# Reading a nanobody interface with a PqqD family protein

The target is an HPr-rel-A system PqqD family protein from an unclassified member of Candidatus Cloacimonadota, and the sequence here may be just one domain of it.

Target sequence: MKTDKMKQLAISENGFIFDPETGYSYNVNETGHAIFKLLQKGMDKEAIAEQVIAEFDISKDHFDNDYEHFIQMLEALDLVEED

The binder is a 126-residue nanobody.

Starting design: EVQLQASGGGLVQAGGSLRLSCAASGRGVSTRPMAWFRQAPGKEREFVTAISSRALISSYTDSVKGRFTISRDNAKNTVYLEMNSLKPEDTAVYYCATARLTRSGLRLPPEDVDYWGQGTQVTVSS

This is the structural model for those sequences.
């Protein structure tokens, strides 16, 4: 997964993202916001899992489903690239 | 075999608020994105907002961002649209819809919609 584009996008404290290349706007929920910010810092899935599971008090399976879904959405929106 | 029923429309004054609901039933509805479209008199049906199946990300057309919020409750198979700071130009029949995820993300052209709900009328008076 290549994150060059998403690292340059601004995300507000309320989870708002504007993509100037397409003109599209998105909002992420609290979990999506946390994952997005940690991806911007270059953290891998395992490190992200540790922080998100602790912050939201969720199971590992719940996190894995949310994370996989979120990455799929970022790829579909052309905000990240597959390796 | 997916059925969608939108409700909650009505008459409100400009600046007011309204909450729409869309009850969904059928196989696989919880794994699909859900969307709201609207159609003003004499105009084409247009995209308003959509939410991903796990609710982690949503998208909004420019004219409603900051004023409208989409949410979903997968335990009830229901999608909501909270509409605040309503304007007369928001007057339309609002339709809920579902489709497969596309490479354009959550911005769906009407031809990509698999199932449409019945509309609910929203009228905003000045």
């Amino acid at each position: 997964m290549k994150t060059d584009k998403m690292k340059q996008l601004a995300i507000s404290e309320n989870g708002f993202i504007f993509d100037p290349e397409t003109g599209y706007s998105y909002n992420v929920n609290e979990t999506g916001h946390a994952i997005f910010k940690l991806l911007q810092k270059g953290m891998d899935k395992e490190a992200i899992a540790e922080q998100v599971i602790a912050e939201f008090d969720i199971s590992k399976d719940h996190f894995d489903n949310d994370y996989e879904h979120f990455i799929q959405m970022l790829e579909a929106l052309d905000l990240v690239e597959e390796d | 075999e997916v059925q969608l029923q939108a409700s909650g429309g009505g008459l409100v004054q400009a600046g007011g608020s309204l909450r729409l609901s869309c009850a969904a039933s059928g196989r696989g509805v919880s794994t699909r994105p859900m969307a709201w479209f609207r159609q003003a008199p004499g105009k084409e049906r247009e995209f308003v907002t959509a939410i991903s199946s796990r609710a982690l990300i949503s998208s909004y057309t420019d004219s409603v961002k900051g004023r409208f919020t989409i949410s979903r409750d997968n335990a009830k198979n229901t999608v909501y649209l909270e509409m605040n700071s309503l304007k007369p130009e928001d007057t339309a029949v609002y339709y809920c819809a579902t489709a497969r995820l596309t490479r354009s993300g959550l911005r769906l052209p009407p031809e990509d919609v698999d199932y449409w709900g019945q509309g609910t009328q929203v009228t905003v008076s000045s």

Residues are numbered sequentially along each chain, without an antibody numbering scheme. All structures and verdicts on binding come from computed interfaces, with no experiment behind them.

The site joins the target's strands around Y24 to V28 with a helical face bearing D66, H69, F70 and M73. At the start, the binder's CDR2 loop spans both, with CDR3 alongside. Each step makes one replacement in the best design so far and is compared with that design.

## 1. L108→R

The binder's L108, in CDR3, has no steady contact with the target. What happens if L108→R puts a charge there?

Result: Predicted affinity falls sharply. The complex has no reliable pose, so contacts cannot explain the loss. The starting design stays.

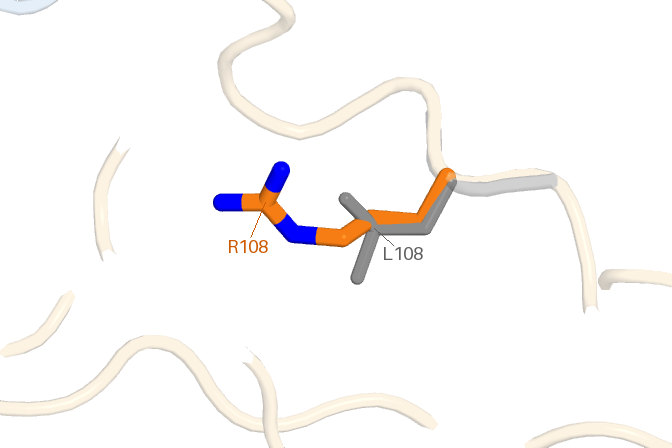
L108→R has no target residue near enough to draw; in the close-ups, the old side chain is gray, the new one orange and target residues blue. Dashes in these pictures mark polar contacts in a single prediction; the discussion ignores those that don't recur across predictions.

## 2. I57→L

In CDR2, I57 rests against the target's Y26, V28 and M73. Does I57→L, which only moves a branch in the side chain, make a difference?

Result: The replacement is expected to hurt and is set aside. Leucine keeps target M73 and reaches L77 but leaves Y26 and V28, while binder S52 gains packing against target H69. Isoleucine branches closer to the backbone, which may fit this hydrophobic patch better.

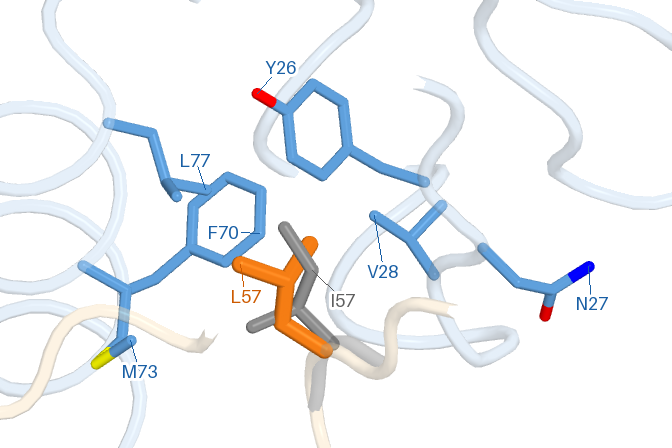
I57→L is shown with target Y26, V28, M73 and L77.

## 3. G105→R

G105 in CDR3 only grazes the target's A76. What does G105→R do where there was no side chain?

Result: The modelled interaction gets stronger, and R105 is carried forward. It hydrogen-bonds to the backbone of target A76 and forms a salt bridge with D78. A long, positive side chain plausibly suits this acidic spot just beyond the helix.

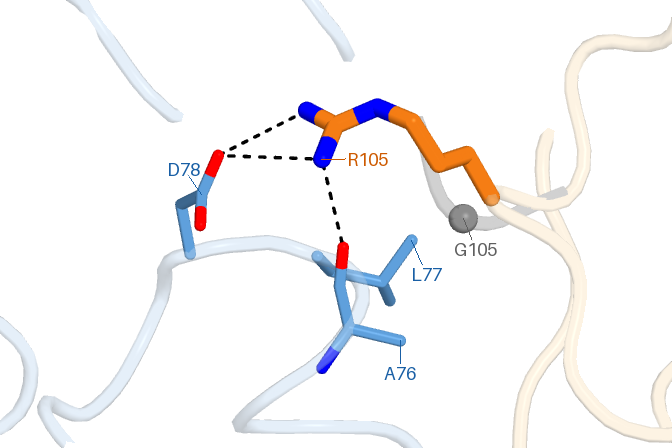
G105→R is shown with target A76, L77 and D78.

## 4. T31→R

T31 in CDR1 makes no lasting contact with the target. How does T31→R fare?

Result: It is predicted to weaken binding greatly, so threonine stays. The arginine finds no steady partner, and binder I57 loses a contact with target L77 that it has in the best design so far. These small shifts hardly explain so large a loss.

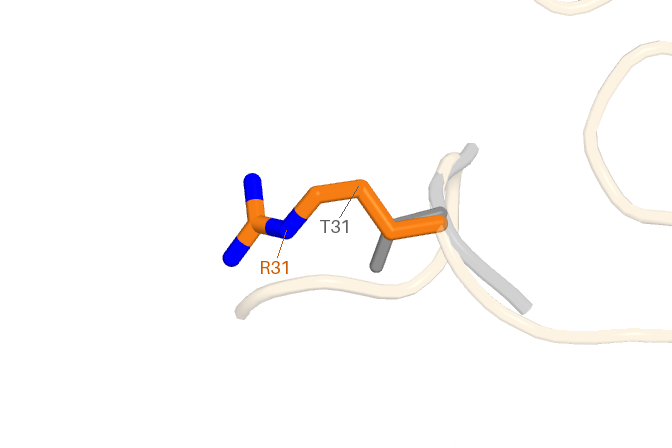
T31→R is shown, with no target residue close enough to draw.

## 5. I57→P

Binder I57 now touches the target's Y26, V28, M73 and L77. What follows from I57→P, which ties the side chain into a ring?

Result: This is predicted to be severely damaging, and no dependable pose emerges. Proline has less reach and restricts the backbone, probably disturbing both the packing and the neighboring backbone hydrogen bonds. Isoleucine stays.

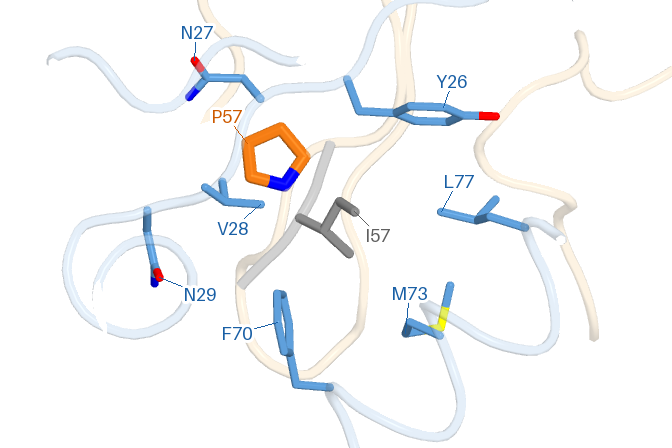
I57→P is shown with target Y26, V28, M73 and L77.

## 6. R103→L

R103 in CDR3 lies against the target's Q72 and hydrogen-bonds to it. How does the nonpolar replacement R103→L compare?

Result: The modelled interaction gets far weaker, with no trustworthy placement of the binder. Leucine cannot supply that side-chain hydrogen bond, although losing the charge may matter too. Arginine is retained.

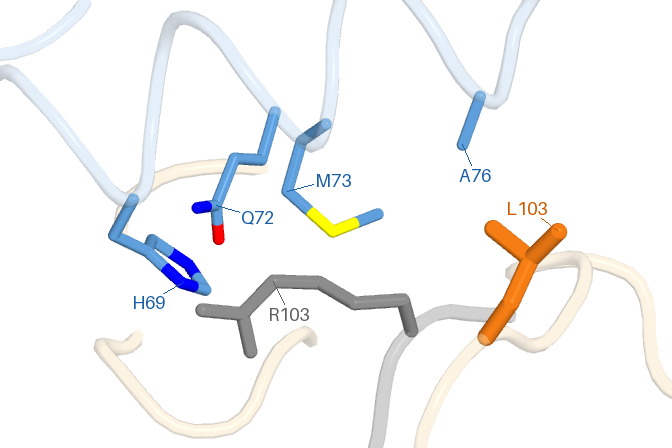
R103→L is shown with target H69, Q72, M73 and A76.

## 7. S52→M

S52 in CDR2 hydrogen-bonds to the target's H69 and touches M73. What does S52→M bring, trading a hydroxyl for a long hydrophobic chain?

Result: It is expected to hurt badly and is discarded. The pose becomes uncertain. Methionine gives up the hydroxyl and may simply be too large for the space beside the target helix.

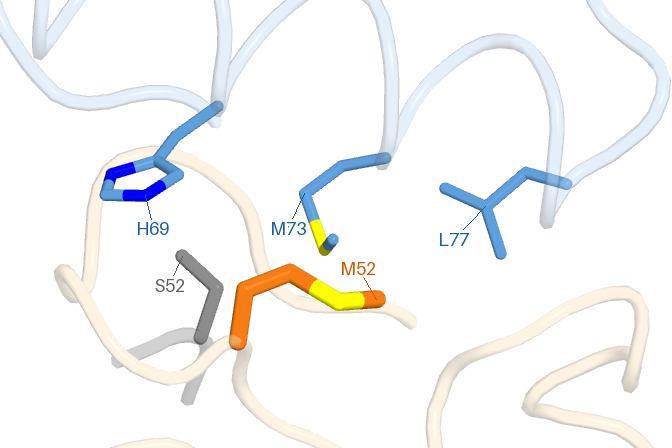
S52→M is shown with target H69, M73 and L77.

## 8. I57→Y

Binder I57 still sits among target Y26, V28, M73 and L77. How does this patch respond to the aromatic ring of I57→Y?

Result: Predicted affinity drops steeply, and the binder has no well-defined pose. Alongside leucine and proline, tyrosine suggests that the patch selects for a particular size and shape. I57 remains.

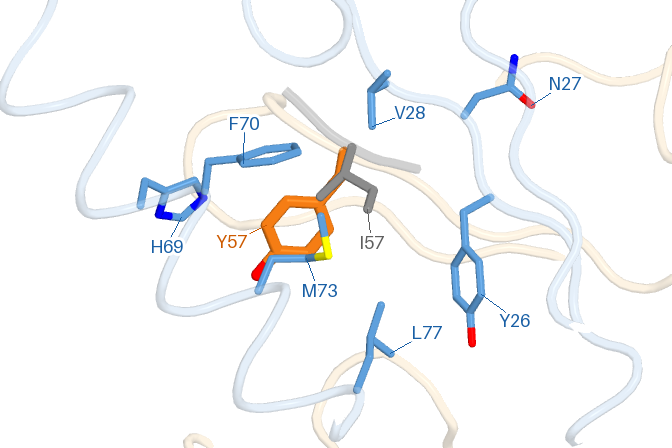
I57→Y is shown with target Y26, V28, F70, M73 and L77.

## 9. S104→N

S104 in CDR3 brushes the target's M73, A76 and L77. What comes of S104→N, a somewhat larger polar residue?

Result: The replacement is predicted to weaken binding and is not kept. N104 makes a backbone-to-backbone hydrogen bond with target A76, and binder Y60 makes one with target S25, while binder K65 loses its hydrogen bond to S25. The contacts give no clear cause, and new hydrogen bonds evidently need not improve a design.

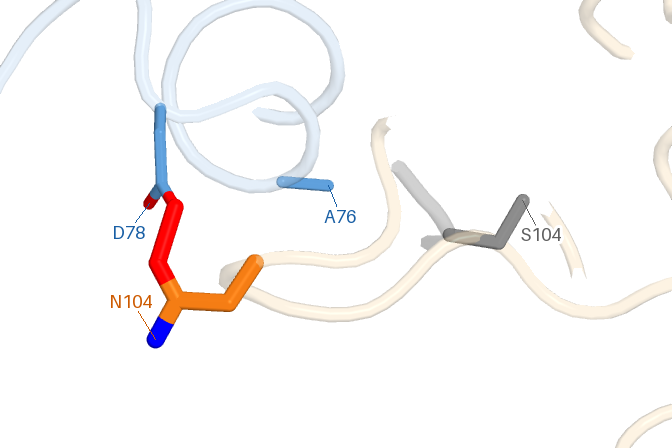
S104→N is shown with target A76 and D78.

## 10. L106→H

L106 in CDR3 leans on the target's M73 and L77. What is the effect of the polar ring introduced by L106→H?

Result: The modelled interaction weakens drastically, leaving no credible pose. A flat, polar histidine probably matches these greasy side chains poorly. Leucine stays.

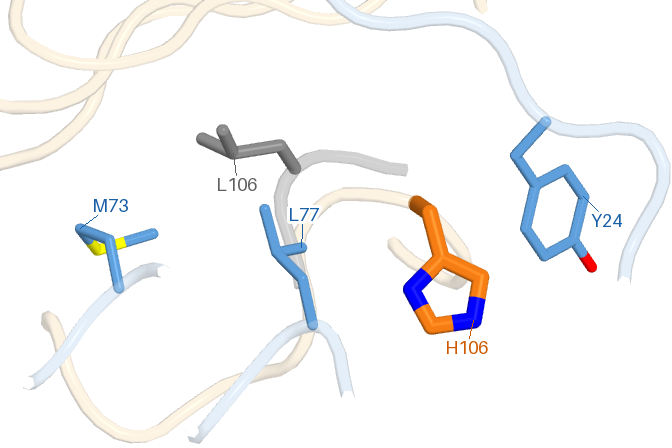
L106→H is shown with target Y24, M73 and L77.

## 11. S59→P

S59 in CDR2 sits against the target's Y26. What does S59→P do beside this strand?

Result: Predicted affinity plunges, and the binder's position is unresolved. Its neighbor S58 pairs backbone to backbone with target N27, and proline may distort that pairing. Serine is kept.

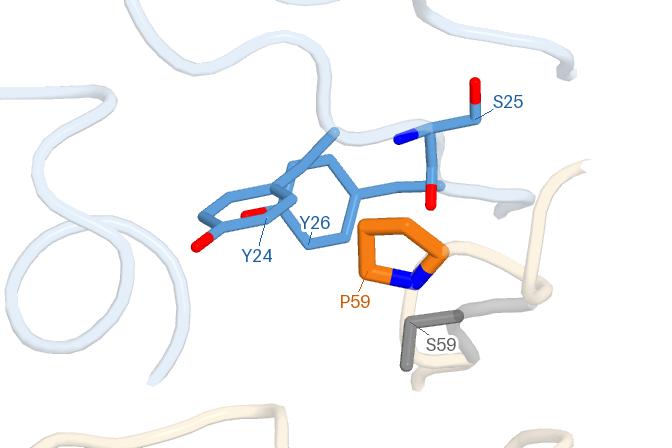
S59→P is shown with target Y24, S25 and Y26.

## 12. L108→R

Binder L108 still has no steady target contact, but the best design so far now carries R105. How does L108→R behave in this setting?

Result: It is predicted to be advantageous, and R108 joins R105. The new arginine has no steady contact either, but the interface rearranges. Binder T31 now meets target H69, binder P33 meets target M73, and framework F47 meets target Y24. Binder S52 loses its hydrogen bond to H69, and binder R54 stops packing against target N65 and D66.

The effect is probably indirect, perhaps through the shape of CDR3. Only R105 distinguishes this from step 1, so the predicted value of R108 depends on that residue.

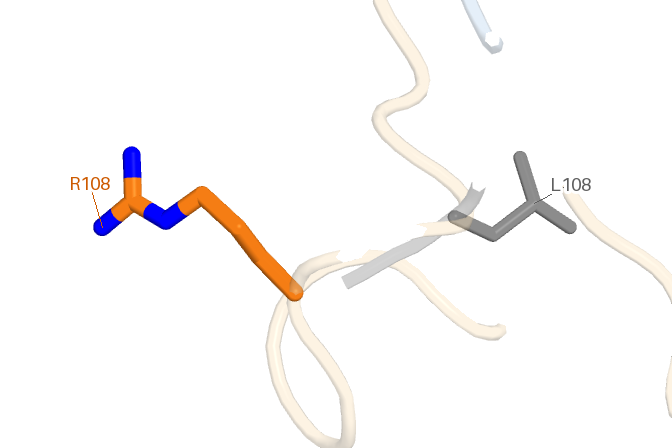
L108→R is shown, with no target residue within drawing range.

## 13. I57→L

In the rearranged interface, binder I57 contacts target Y26, V28, F70 and M73. What does I57→L do here?

Result: Predicted affinity falls, so isoleucine stays. Leucine keeps those partners and adds target L74 and L77, while binder L56 gains packing on target N29. However, binder P33 and F47 lose target M73 and Y24, respectively. As in step 2, leucine's shape may seat the binder less well, even though here it touches more of the target.

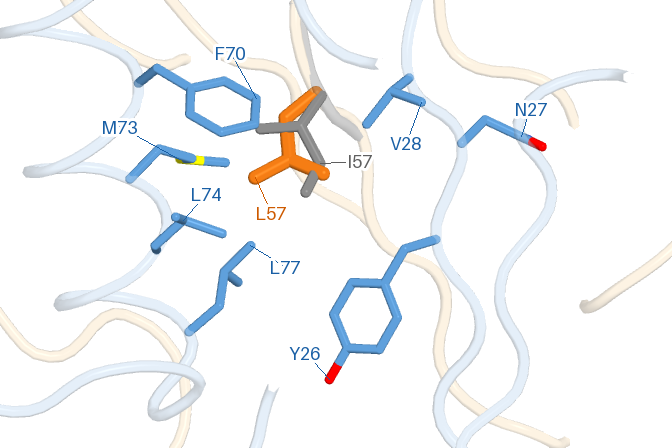
I57→L is shown with target Y26, V28, F70, M73, L74 and L77.

## 14. L106→V

Binder L106 now packs against target M73 and A76, and its backbone hydrogen-bonds to that of A76. How does the shorter, still hydrophobic L106→V perform?

Result: It is expected to hurt considerably and is dropped. Valine touches only target L77. Binder T31 and P33 lose target H69 and M73, and binder R54 loses a hydrogen bond to target H62. Taken with histidine, this suggests that the position needs leucine's reach as well as its nonpolar character.

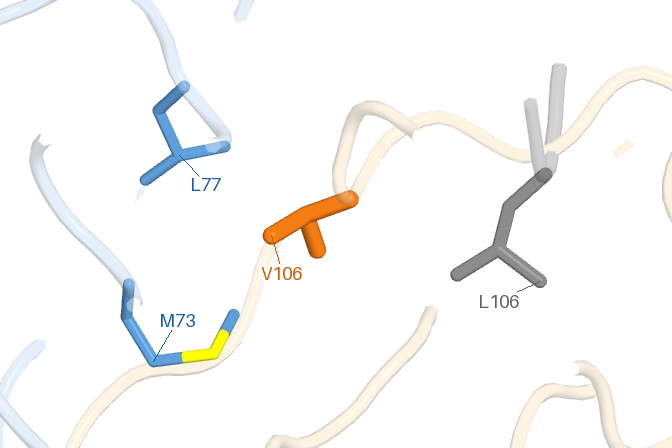
L106→V is shown with target M73 and L77.

## 15. S58→T

S58 in CDR2 forms a backbone-to-backbone hydrogen bond with target N27. Does the methyl group added by S58→T matter?

Result: The modelled interaction gets much weaker, and serine stays. Threonine preserves the backbone bond, and the only contact lost is the hydrogen bond from binder R54 to target H62. The branch may nudge CDR2, but the contacts leave the size of the effect unexplained.

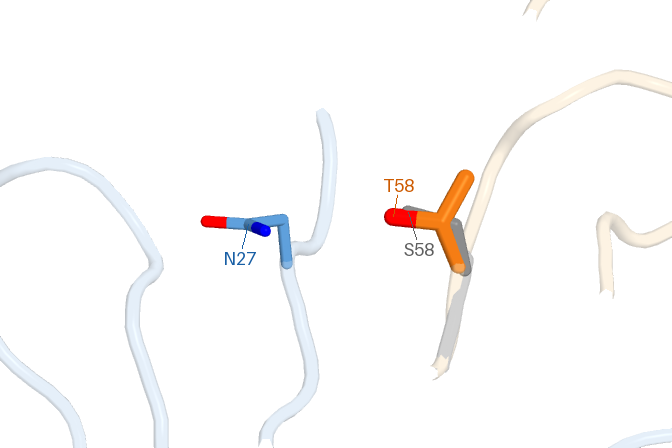
S58→T is shown with target N27.

## 16. S59→P

Binder S59 now hydrogen-bonds to the backbone of target S25 and touches Y26 and L77. What does S59→P do in this arrangement?

Result: It is predicted to be highly damaging, again without a reliable pose. Proline has neither a hydroxyl nor a backbone NH to donate, and its rigid ring probably sits badly along the target strand in both settings. S59 remains.

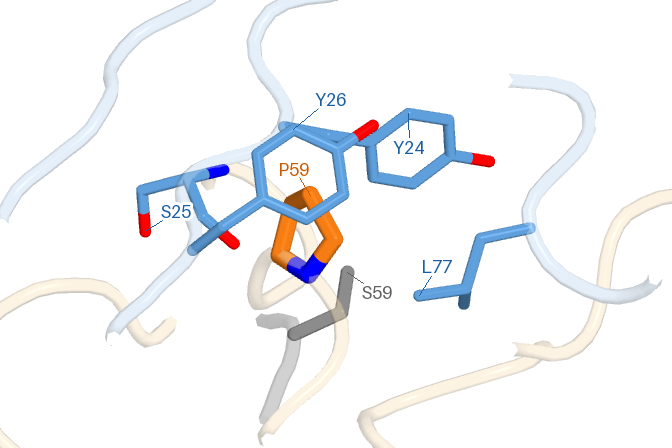
S59→P is shown with target Y24, S25, Y26 and L77.

## 17. P33→Y

P33 in CDR1 rests on the target's M73. What happens when P33→Y offers that methionine an aromatic ring?

Result: Predicted affinity declines sharply, so proline is retained. Tyrosine still touches M73 but gains no new partner, and binder R107 loses its packing against target L77. The extra bulk may displace CDR3, or CDR1 may need proline's stiffness.

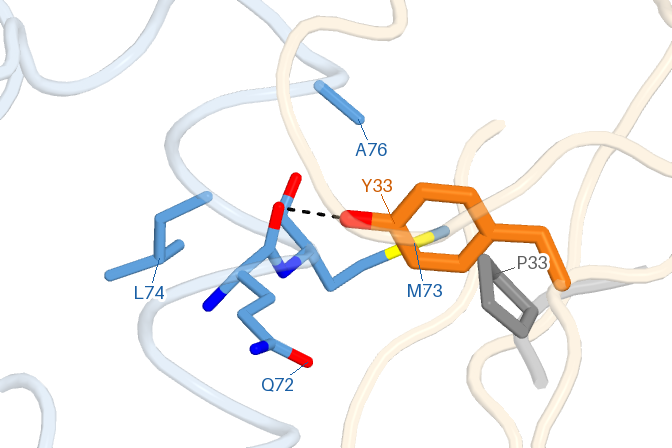
P33→Y is shown with target Q72, M73, L74 and A76.

## 18. R105→L

In the current pose, binder R105 makes only glancing contact with target A76 and D78. What follows when R105→L removes its charge?

Result: The replacement is predicted to weaken binding greatly, and arginine stays. Leucine has no steady target contact. Binder T31, P33 and F47 lose the contacts they gained in step 12, while binder R54 packs against target N65, D66 and H69. This resembles the earlier pose, suggesting that R105 helps sustain the newer one even without a firm salt bridge.

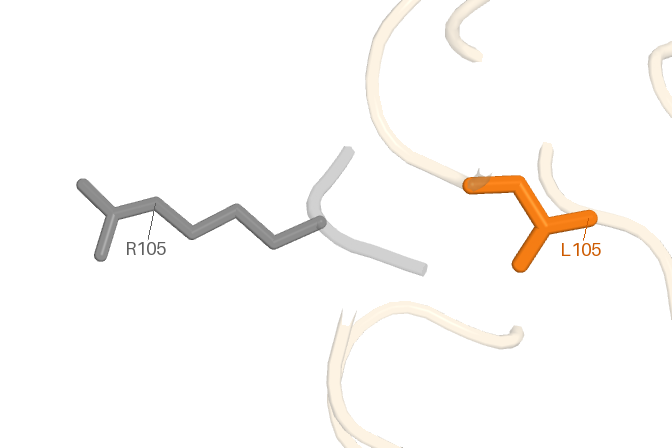
R105→L is shown, with no target residue near enough to appear.

## What this target wants

The best design overall is the one from step 12, carrying G105→R and L108→R. Its modelled interaction is far stronger than the starting design's, and its interface is predicted with confidence.

Final design: EVQLQASGGGLVQAGGSLRLSCAASGRGVSTRPMAWFRQAPGKEREFVTAISSRALISSYTDSVKGRFTISRDNAKNTVYLEMNSLKPEDTAVYYCATARLTRSRLRRPPEDVDYWGQGTQVTVSS

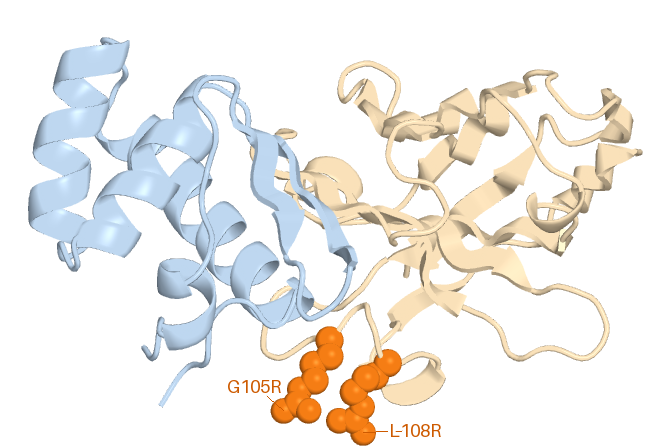
The final complex has the target in pale blue, the binder in pale orange and the side chains that differ from the start as orange spheres.

The predictions favor a binder that runs along the target's strand, with binder L56, S58 and Y60 pairing their backbones with target N29, N27 and S25, respectively. Serine is preferred over threonine at binder position 58 and over proline at 59.

The target's hydrophobic patch calls for closely fitted aliphatic side chains. Binder I57 bridges target Y26, V28, F70 and M73, while binder L106 covers M73 and A76. Binder S52 and P33 also border M73, and both are favored over the larger residues tried.

Around this core, binder R54 forms a salt bridge with target D66, and binder R107 hydrogen-bonds to target Y26 and the backbone of L77, though neither is varied here. In CDR3, the predictions favor arginine at 103 and 105, and at 108 once R105 is present. None of these holds a firm contact in the final model, so their role may be indirect.

The changes to avoid, on these predictions, are proline along the strand pairing, extra bulk beside target M73, reshaping of binder I57 or L106, asparagine at binder 104 and arginine at binder 31. Neither added positive charge nor added contact reliably raises predicted affinity; each replacement has to suit the whole pose.